The target is a RelE/StbE family mRNA interferase, the toxin of a type II toxin-antitoxin system from the Parcubacteria group. The site centers on a helix that mixes charged and small hydrophobic side chains, with neighboring loops and a second helix alongside.

Target sequence: MVRPIRRVDTSARFEKEFRRLAKHLQKLAEKKDAVFRADAFHPSLETHKLGGALKDDWAYSVNQQYRVHFYFADDHTVVYVSIGTHEIYK

Starting binder, a 118-residue nanobody: QVQLVESGGGLVQAGGSLRLSCVVSGSISDVIFMGWYRQAPGKQRELVAAIVLDDITVYVDSVKGRFTISKDNAKKTVYLQMNSLKPEDTADYFCNLLLSSLPGREVWGQGTQVTVSS

Structure prediction before any mutation:
Amino acid sequence: MVRPIRRVDTSARFEKEFRRLAKHLQKLAEKKDAVFRADAFHPSLETHKLGGALKDDWAYSVNQQYRVHFYFADDHTVVYVSIGTHEIYK
Amino acid sequence: QVQLVESGGGLVQAGGSLRLSCVVSGSISDVIFMGWYRQAPGKQRELVAAIVLDDITVYVDSVKGRFTISKDNAKKTVYLQMNSLKPEDTADYFCNLLLSSLPGREVWGQGTQVTVSS
């Protein structure tokens, strides 16, 4: 089932972290966000639920090292919380 | 400055076909998402089909196999071929481009009405 995302909101934390990324990573993140808006569960994103204290939140991969942490505000609206390496889960 | 003009909507009987066009004024070299959305009366606007990164196509389940999104870069035009139309496809159809996504910069057309009679 395709799950389009109609609206993406970004937190202040996400915006700060995004601005600090190298330019090529910013471009890659924008490309992954475009795929995400068409289908939040597109296979290339490897979208998955987080565990532990973050069990109601999700992440998808920008590349092998970088991920976007997000949660659903409703069925087609998400909030991007953080972008960074796997350490964003700690 | 990017602007979008849709055309090709109209009244058609169930089972018929229409081809929607979305002509883009301005540069499309930076466009990373091209989509068609629709909005029926009393409903939220929903994605119908998209071309992402020039090669990934996505169709919502209700139109898969009946609708085809395509583009012609030389004409700066995005198309939606709609076959086997059903009354539930009746809606305003909107073209959308994403020029940047973080922060999001979208461009929308004014829409073109498709009405499918039974």

Numbering runs sequentially along each chain rather than following an antibody scheme. All structures and outcomes here come from computation, not experiment.

## Candidate 1

Introducing Ser100Arg, Ser101Gly and Leu102Glu into the binder sharply lowers its predicted affinity. In CDR3, both serines only graze target Glu30, but Leu102 rests against target Phe14, Phe18, Ala29, Glu30 and Asp33. The variant has no reliable pose, plausibly because glutamate puts a negative charge among aromatic rings and acids.

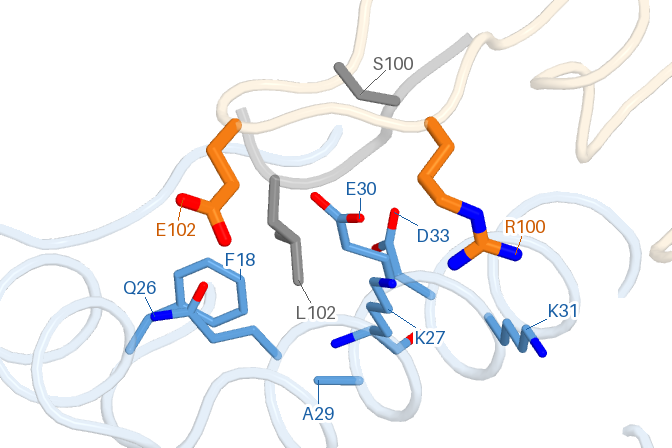
Leu102Glu and Ser100Arg overlaid on the earlier pose near target Phe18 and Glu30, with old side chains gray, new ones orange and target residues blue. These views use one predicted model apiece and draw its polar contacts as dashes; a bond that most other predictions lack is treated as absent in the text.

## Candidate 2

In silico, affinity declines with Val52Ile and Ser100Gln. Ile52 keeps valine's CDR2 contacts with target Ala34 and Val35, and Gln100 adds a hydrogen bond to target Glu30. However, binder Phe33 loses target Arg37, which may outweigh the new bond.

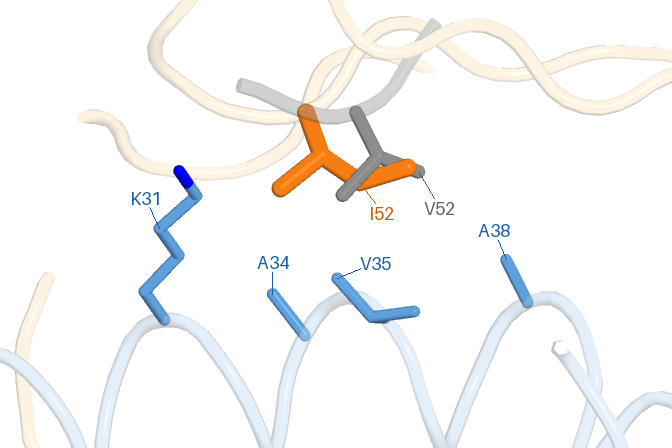
Val52Ile beside target Ala34 and Val35.

## Candidate 3

The Phe33Leu, Val52Ile, Leu53Val and Leu102Glu variant, modelled with the target, seems a far weaker binder. It cannot be placed with confidence. Glu102 is again suspect, though smaller side chains could also loosen Phe33's packing against target Ala34, Arg37 and Ala38, and Leu53's against target Lys31.

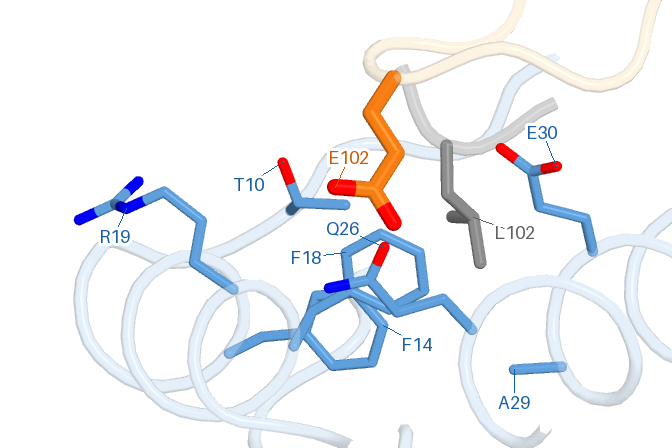
Leu102Glu overlaid on the earlier pose near target Phe14 and Phe18.

## Candidate 4

Introducing Ile56Tyr and Ser101Asp greatly lowers computed affinity. Tyr56 still meets target His42, but Asp101 makes no stable contact, perhaps repelled by target Glu30. The binder shifts: its Phe33 leaves target Ala34 and Arg37, and its Gln44 loses a hydrogen bond to target Arg6.

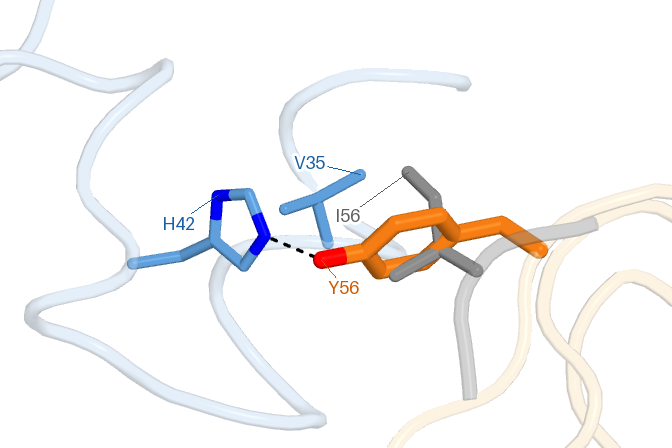
Ile56Tyr beside target Val35 and His42.

## Candidate 5

With Leu53Arg, Tyr59Ile, Ser100Ala and Leu102Ser, predicted affinity falls steeply. No convincing complex forms. Serine probably cannot replace leucine against the target's phenylalanines, and arginine would bring positive charge near target Lys31.

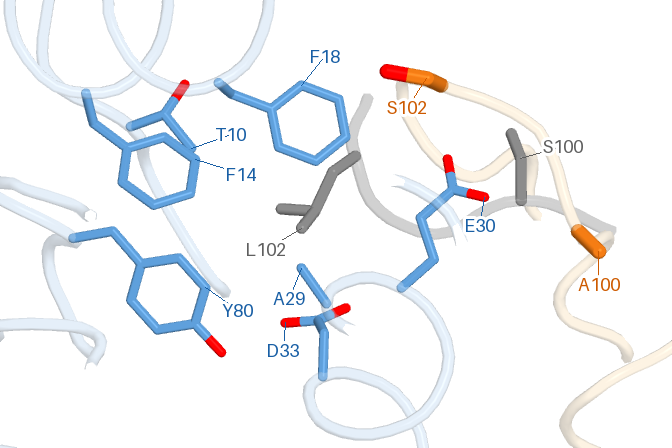
Leu102Ser and Ser100Ala overlaid on the earlier pose near target Phe14, Phe18 and Glu30.

## Candidate 6

The Phe33Pro and Leu102Arg variant looks much weaker when modelled. Its placement is uncertain, but proline removes a ring from the target helix and constrains CDR1, while arginine brings charge to the aromatic patch. Either could be responsible.

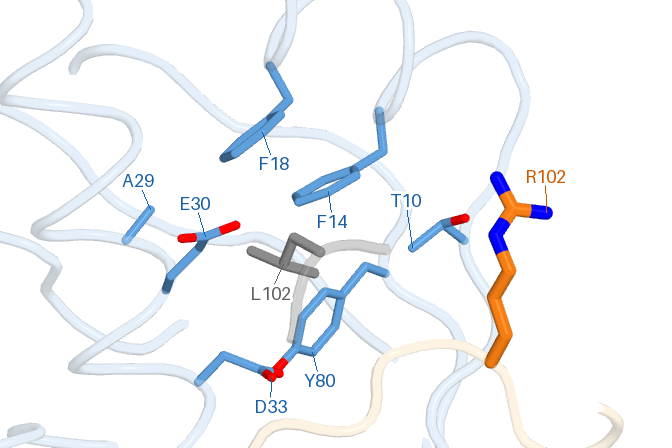
Leu102Arg overlaid on the earlier pose near target Phe14, Phe18 and Tyr80.

## Candidate 7

Introducing Ser101Gln and Gly104Asn greatly raises predicted affinity, and this becomes the working design. Gly104 only brushes target Arg37, whereas Asn104 hydrogen-bonds to target Glu30 and Asp33. Binder Ser100 gains hydrogen bonds to target Lys27, and Leu102 trades target Phe14 and Asp33 for Gln26.

Gln101 still hardly reaches target Glu30. Asparagine, whose amide can donate hydrogen bonds to this acidic surface, is thus the likelier contributor, though neither change is tested alone.

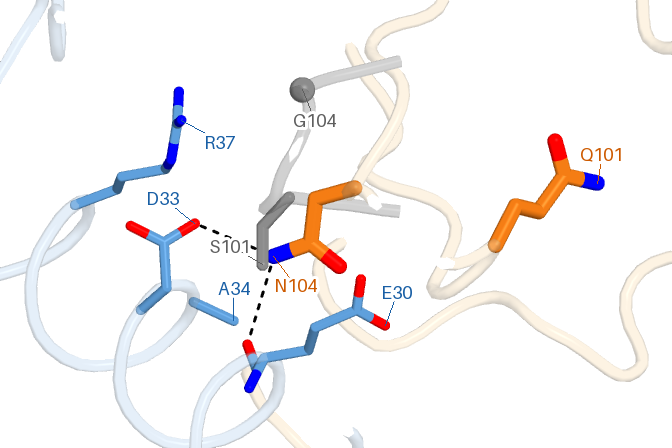
Gly104Asn and Ser101Gln beside target Glu30, Asp33 and Arg37.

## Candidate 8

With Ile32Thr, Phe33Ala, Val52Leu and Val58Ile, computed affinity drops far below the working design's. No dependable pose emerges. All four original residues pack along the target helix, at Ala34 or Ala38, so shrinking two and enlarging two may spoil a close fit.

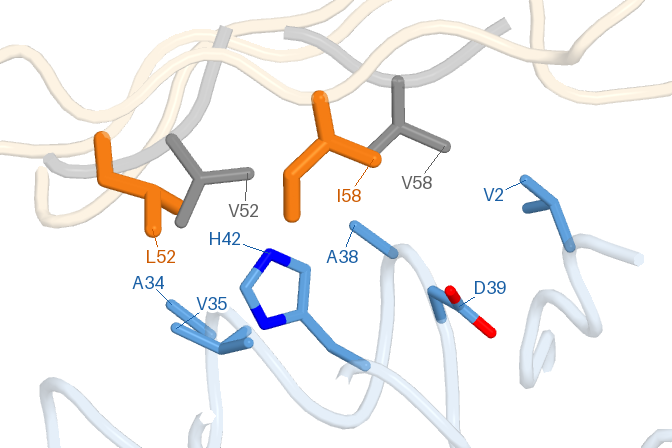
Val58Ile and Val52Leu near target Val2, Ala34, Val35 and Ala38.

## Candidate 9

Modelled in complex, the Tyr59Asp, Leu102Phe and Asn104Phe variant appears far weaker. Phe102 touches only target Phe18, giving up leucine's contacts with Gln26, Lys27 and Glu30. Phe104 lies against target Glu30 and Asp33 without asparagine's hydrogen bonds, and framework contacts with target Arg6 are lost. Position 59 stays peripheral, so disrupted CDR3 contacts seem the likelier cause.

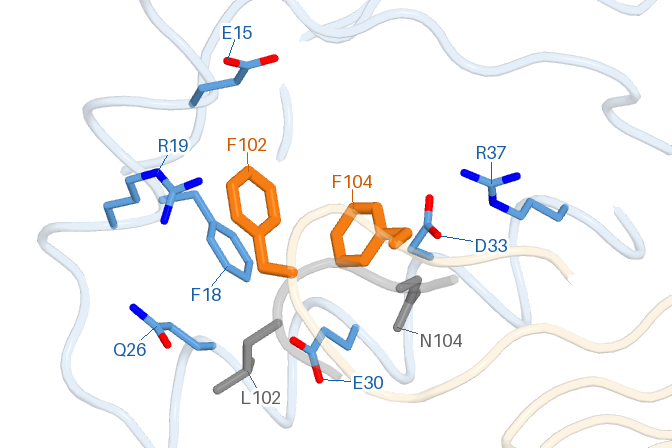
Leu102Phe and Asn104Phe near target Phe18, Glu30 and Asp33.

## Candidate 10

Introducing Ile32Trp, Leu102Phe and Arg105Ser raises predicted affinity, and all three carry forward. This time Phe102 nestles among target Thr10, Phe14, Phe18, Glu30, Asp33 and Tyr80, where aromatic neighbors should suit its ring. Trp32 spans target Lys27, Glu30 and Lys31, where isoleucine met Glu30 and Ala34. Position 105 has no lasting contact either way.

Binder Asn104 now hydrogen-bonds to target Arg37, while Ser100 releases target Lys27. The contrast with candidate 9 suggests that Phe102's fit depends on the changes accompanying it.

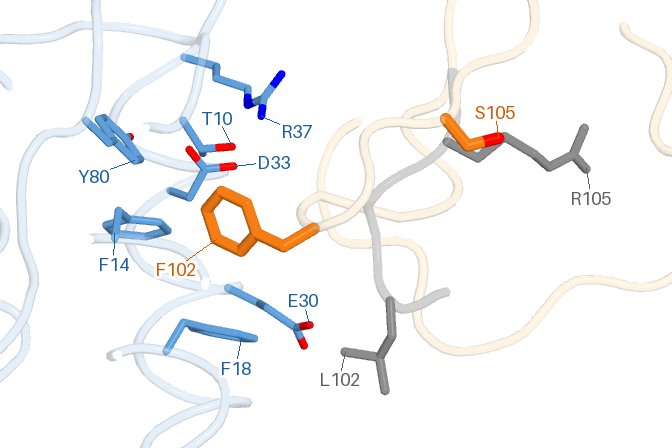
Leu102Phe and Arg105Ser near target Phe14, Phe18 and Tyr80, with the old binder overlaid on the new pose.

## Candidate 11

In silico, Asp30Tyr, Phe33His, Ala50Arg and Asn104Gly together cut affinity sharply. The pose is unresolved. Glycine removes the side chain at a position that bonds to target Arg37, histidine makes a packing residue more polar, and arginine may crowd target Ala38.

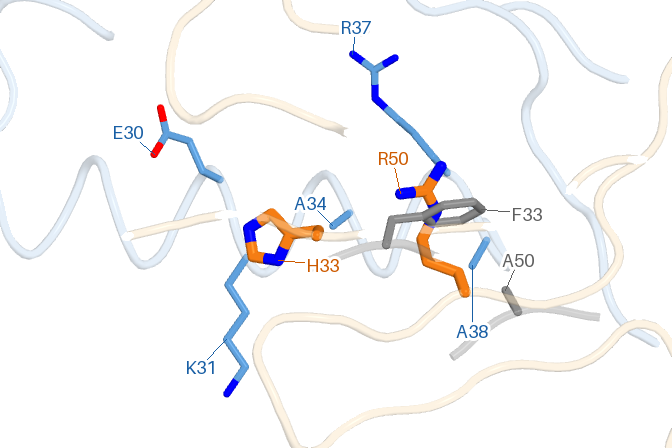
Phe33His and Ala50Arg near target Ala34, Arg37 and Ala38.

## Candidate 12

The modelled Asp30Tyr, Val58Glu and Gln101Tyr variant seems much weaker. It finds no trustworthy pose. Glutamate probably suits target Val2 and Ala38 less than valine does, and tyrosine may be too bulky where Gln101 meets target Glu30 and Asp33.

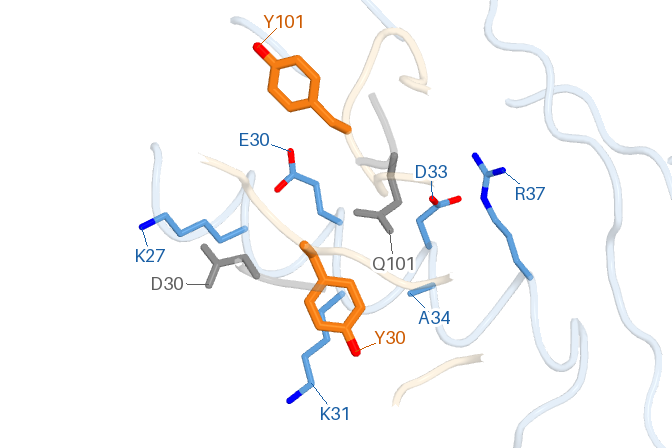
Gln101Tyr and Asp30Tyr near target Lys27, Glu30 and Asp33.

## Candidate 13

Introducing Trp32Asp, Leu53Gln, Val58Asn and Phe102Ile drastically lowers predicted affinity. No clear binding mode remains, plausibly because three hydrophobic contact residues turn polar just as the aromatic patch loses its partner ring.

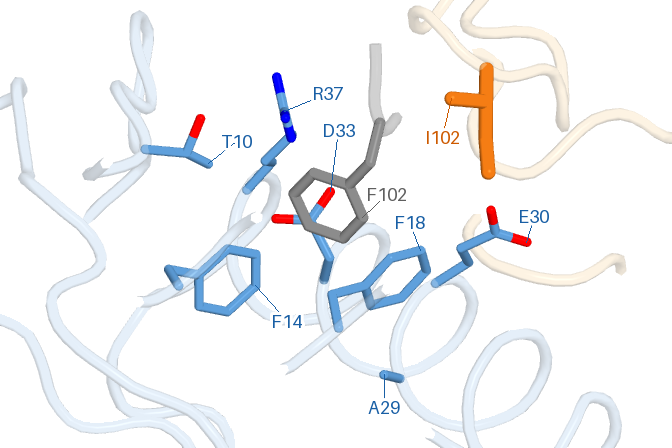
Phe102Ile overlaid on the earlier pose near target Phe14 and Phe18.

## Candidate 14

With Leu53Asn and Leu98Ile, computed affinity declines. Ile98 retains leucine's contact with target Arg37. Asn53 stays against target Lys31 and hydrogen-bonds to its backbone, but loses Val35, while binder Gln101 gains a bond to target Glu30's backbone. The lost hydrophobic contact may be worth more than these bonds.

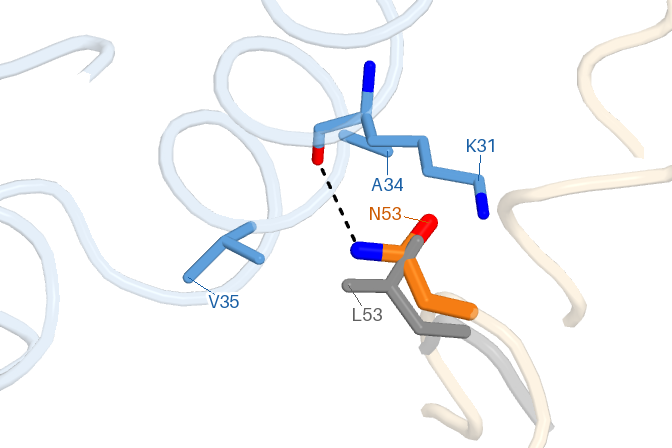
Leu53Asn beside target Lys31 and Val35.

## Candidate 15

The Phe33Asp, Ile56Asp and Asn104Tyr variant appears far weaker in the model. It docks with little certainty. The aspartates likely sacrifice packing against the target's helix and His42, and tyrosine may not reproduce the bond to target Arg37.

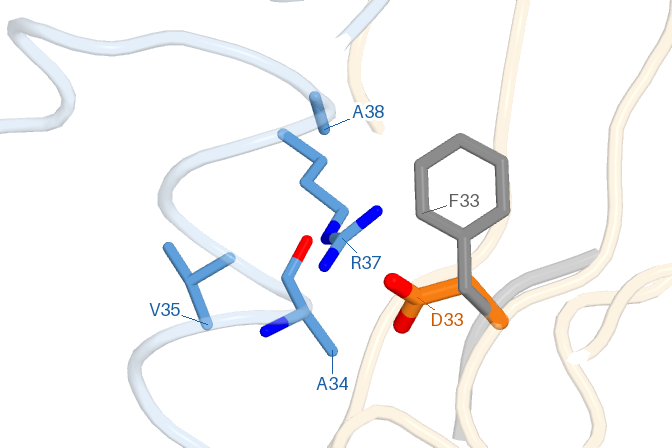
Phe33Asp overlaid on the earlier pose near target Ala34, Arg37 and Ala38.

## Candidate 16

Introducing Asp55Ile, Thr57Pro, Tyr59Ile and Gln101Ser raises predicted affinity, giving a new working design. The restored Ser101 keeps glutamine's contacts with target Glu30 and Asp33 and adds a hydrogen bond to the latter. Binder Asp61 gains one to target Val2's backbone, while Trp32 loses target Glu30 and Val52 loses target Ala34.

Positions 55 and 57 make no stable target contact, and 59 only skims target Val2, so direct contacts do not explain any part they play.

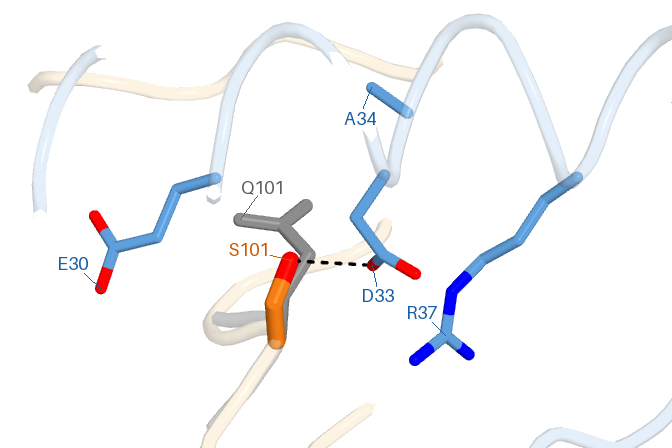
Gln101Ser beside target Glu30 and Asp33.

## Candidate 17

In silico, affinity falls steeply with Trp32Glu, Leu53Phe, Leu98Gln and Ser101Asn. The variant has no credible pose. Polar replacements at 32 and 98 may forfeit packing against target Lys31 and Arg37, while larger residues at 53 and 101 could disturb the fit.

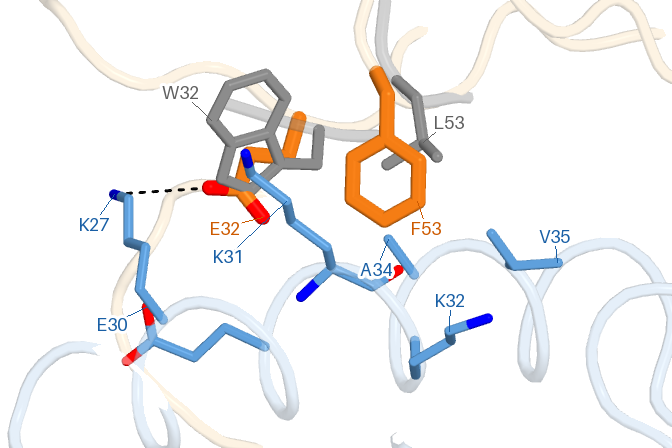
Leu53Phe and Trp32Glu near target Lys31 and Val35.

## The resulting design

Candidate 16 is the best overall, predicted to bind far better than the start. It carries Ile32Trp, Asp55Ile, Thr57Pro, Tyr59Ile, Leu102Phe, Gly104Asn and Arg105Ser. Its interface is modelled with confidence and includes a salt bridge from binder Glu106 to target Arg6.

Final sequence: QVQLVESGGGLVQAGGSLRLSCVVSGSISDVWFMGWYRQAPGKQRELVAAIVLDIIPVIVDSVKGRFTISKDNAKKTVYLQMNSLKPEDTADYFCNLLLSSFPNSEVWGQGTQVTVSS

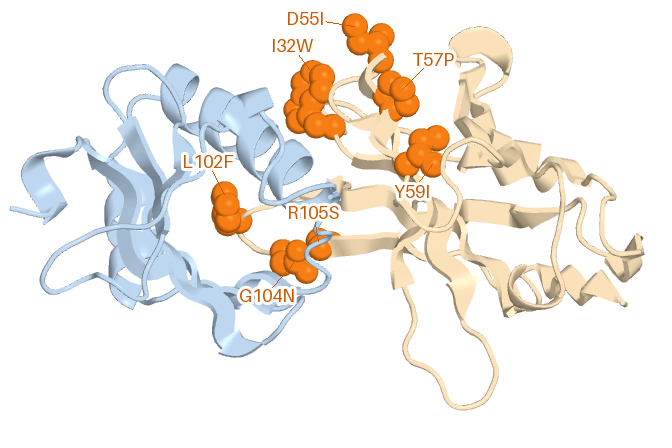
The final complex, with the target pale blue, the binder pale orange and side chains that differ from the start as orange spheres.

## What the predictions favor

Every candidate combines changes, so preferences at single positions are inferences. The predictions favor a large hydrophobic residue at binder position 102, with phenylalanine reaching target Phe14, Phe18 and Tyr80 in the best design. Nearby, they favor compact polar residues, Ser101 and Asn104, bonding to target Asp33 and Arg37.

Along the target helix from Lys31 to Ala38, they favor nonpolar packing from the binder: rings at 32 and 33, valines at 52 and 58, and leucines at 53 and 98. They argue against charged or small polar residues at 102, replacing Phe33 or Asn104, and giving up hydrophobic packing for an extra hydrogen bond.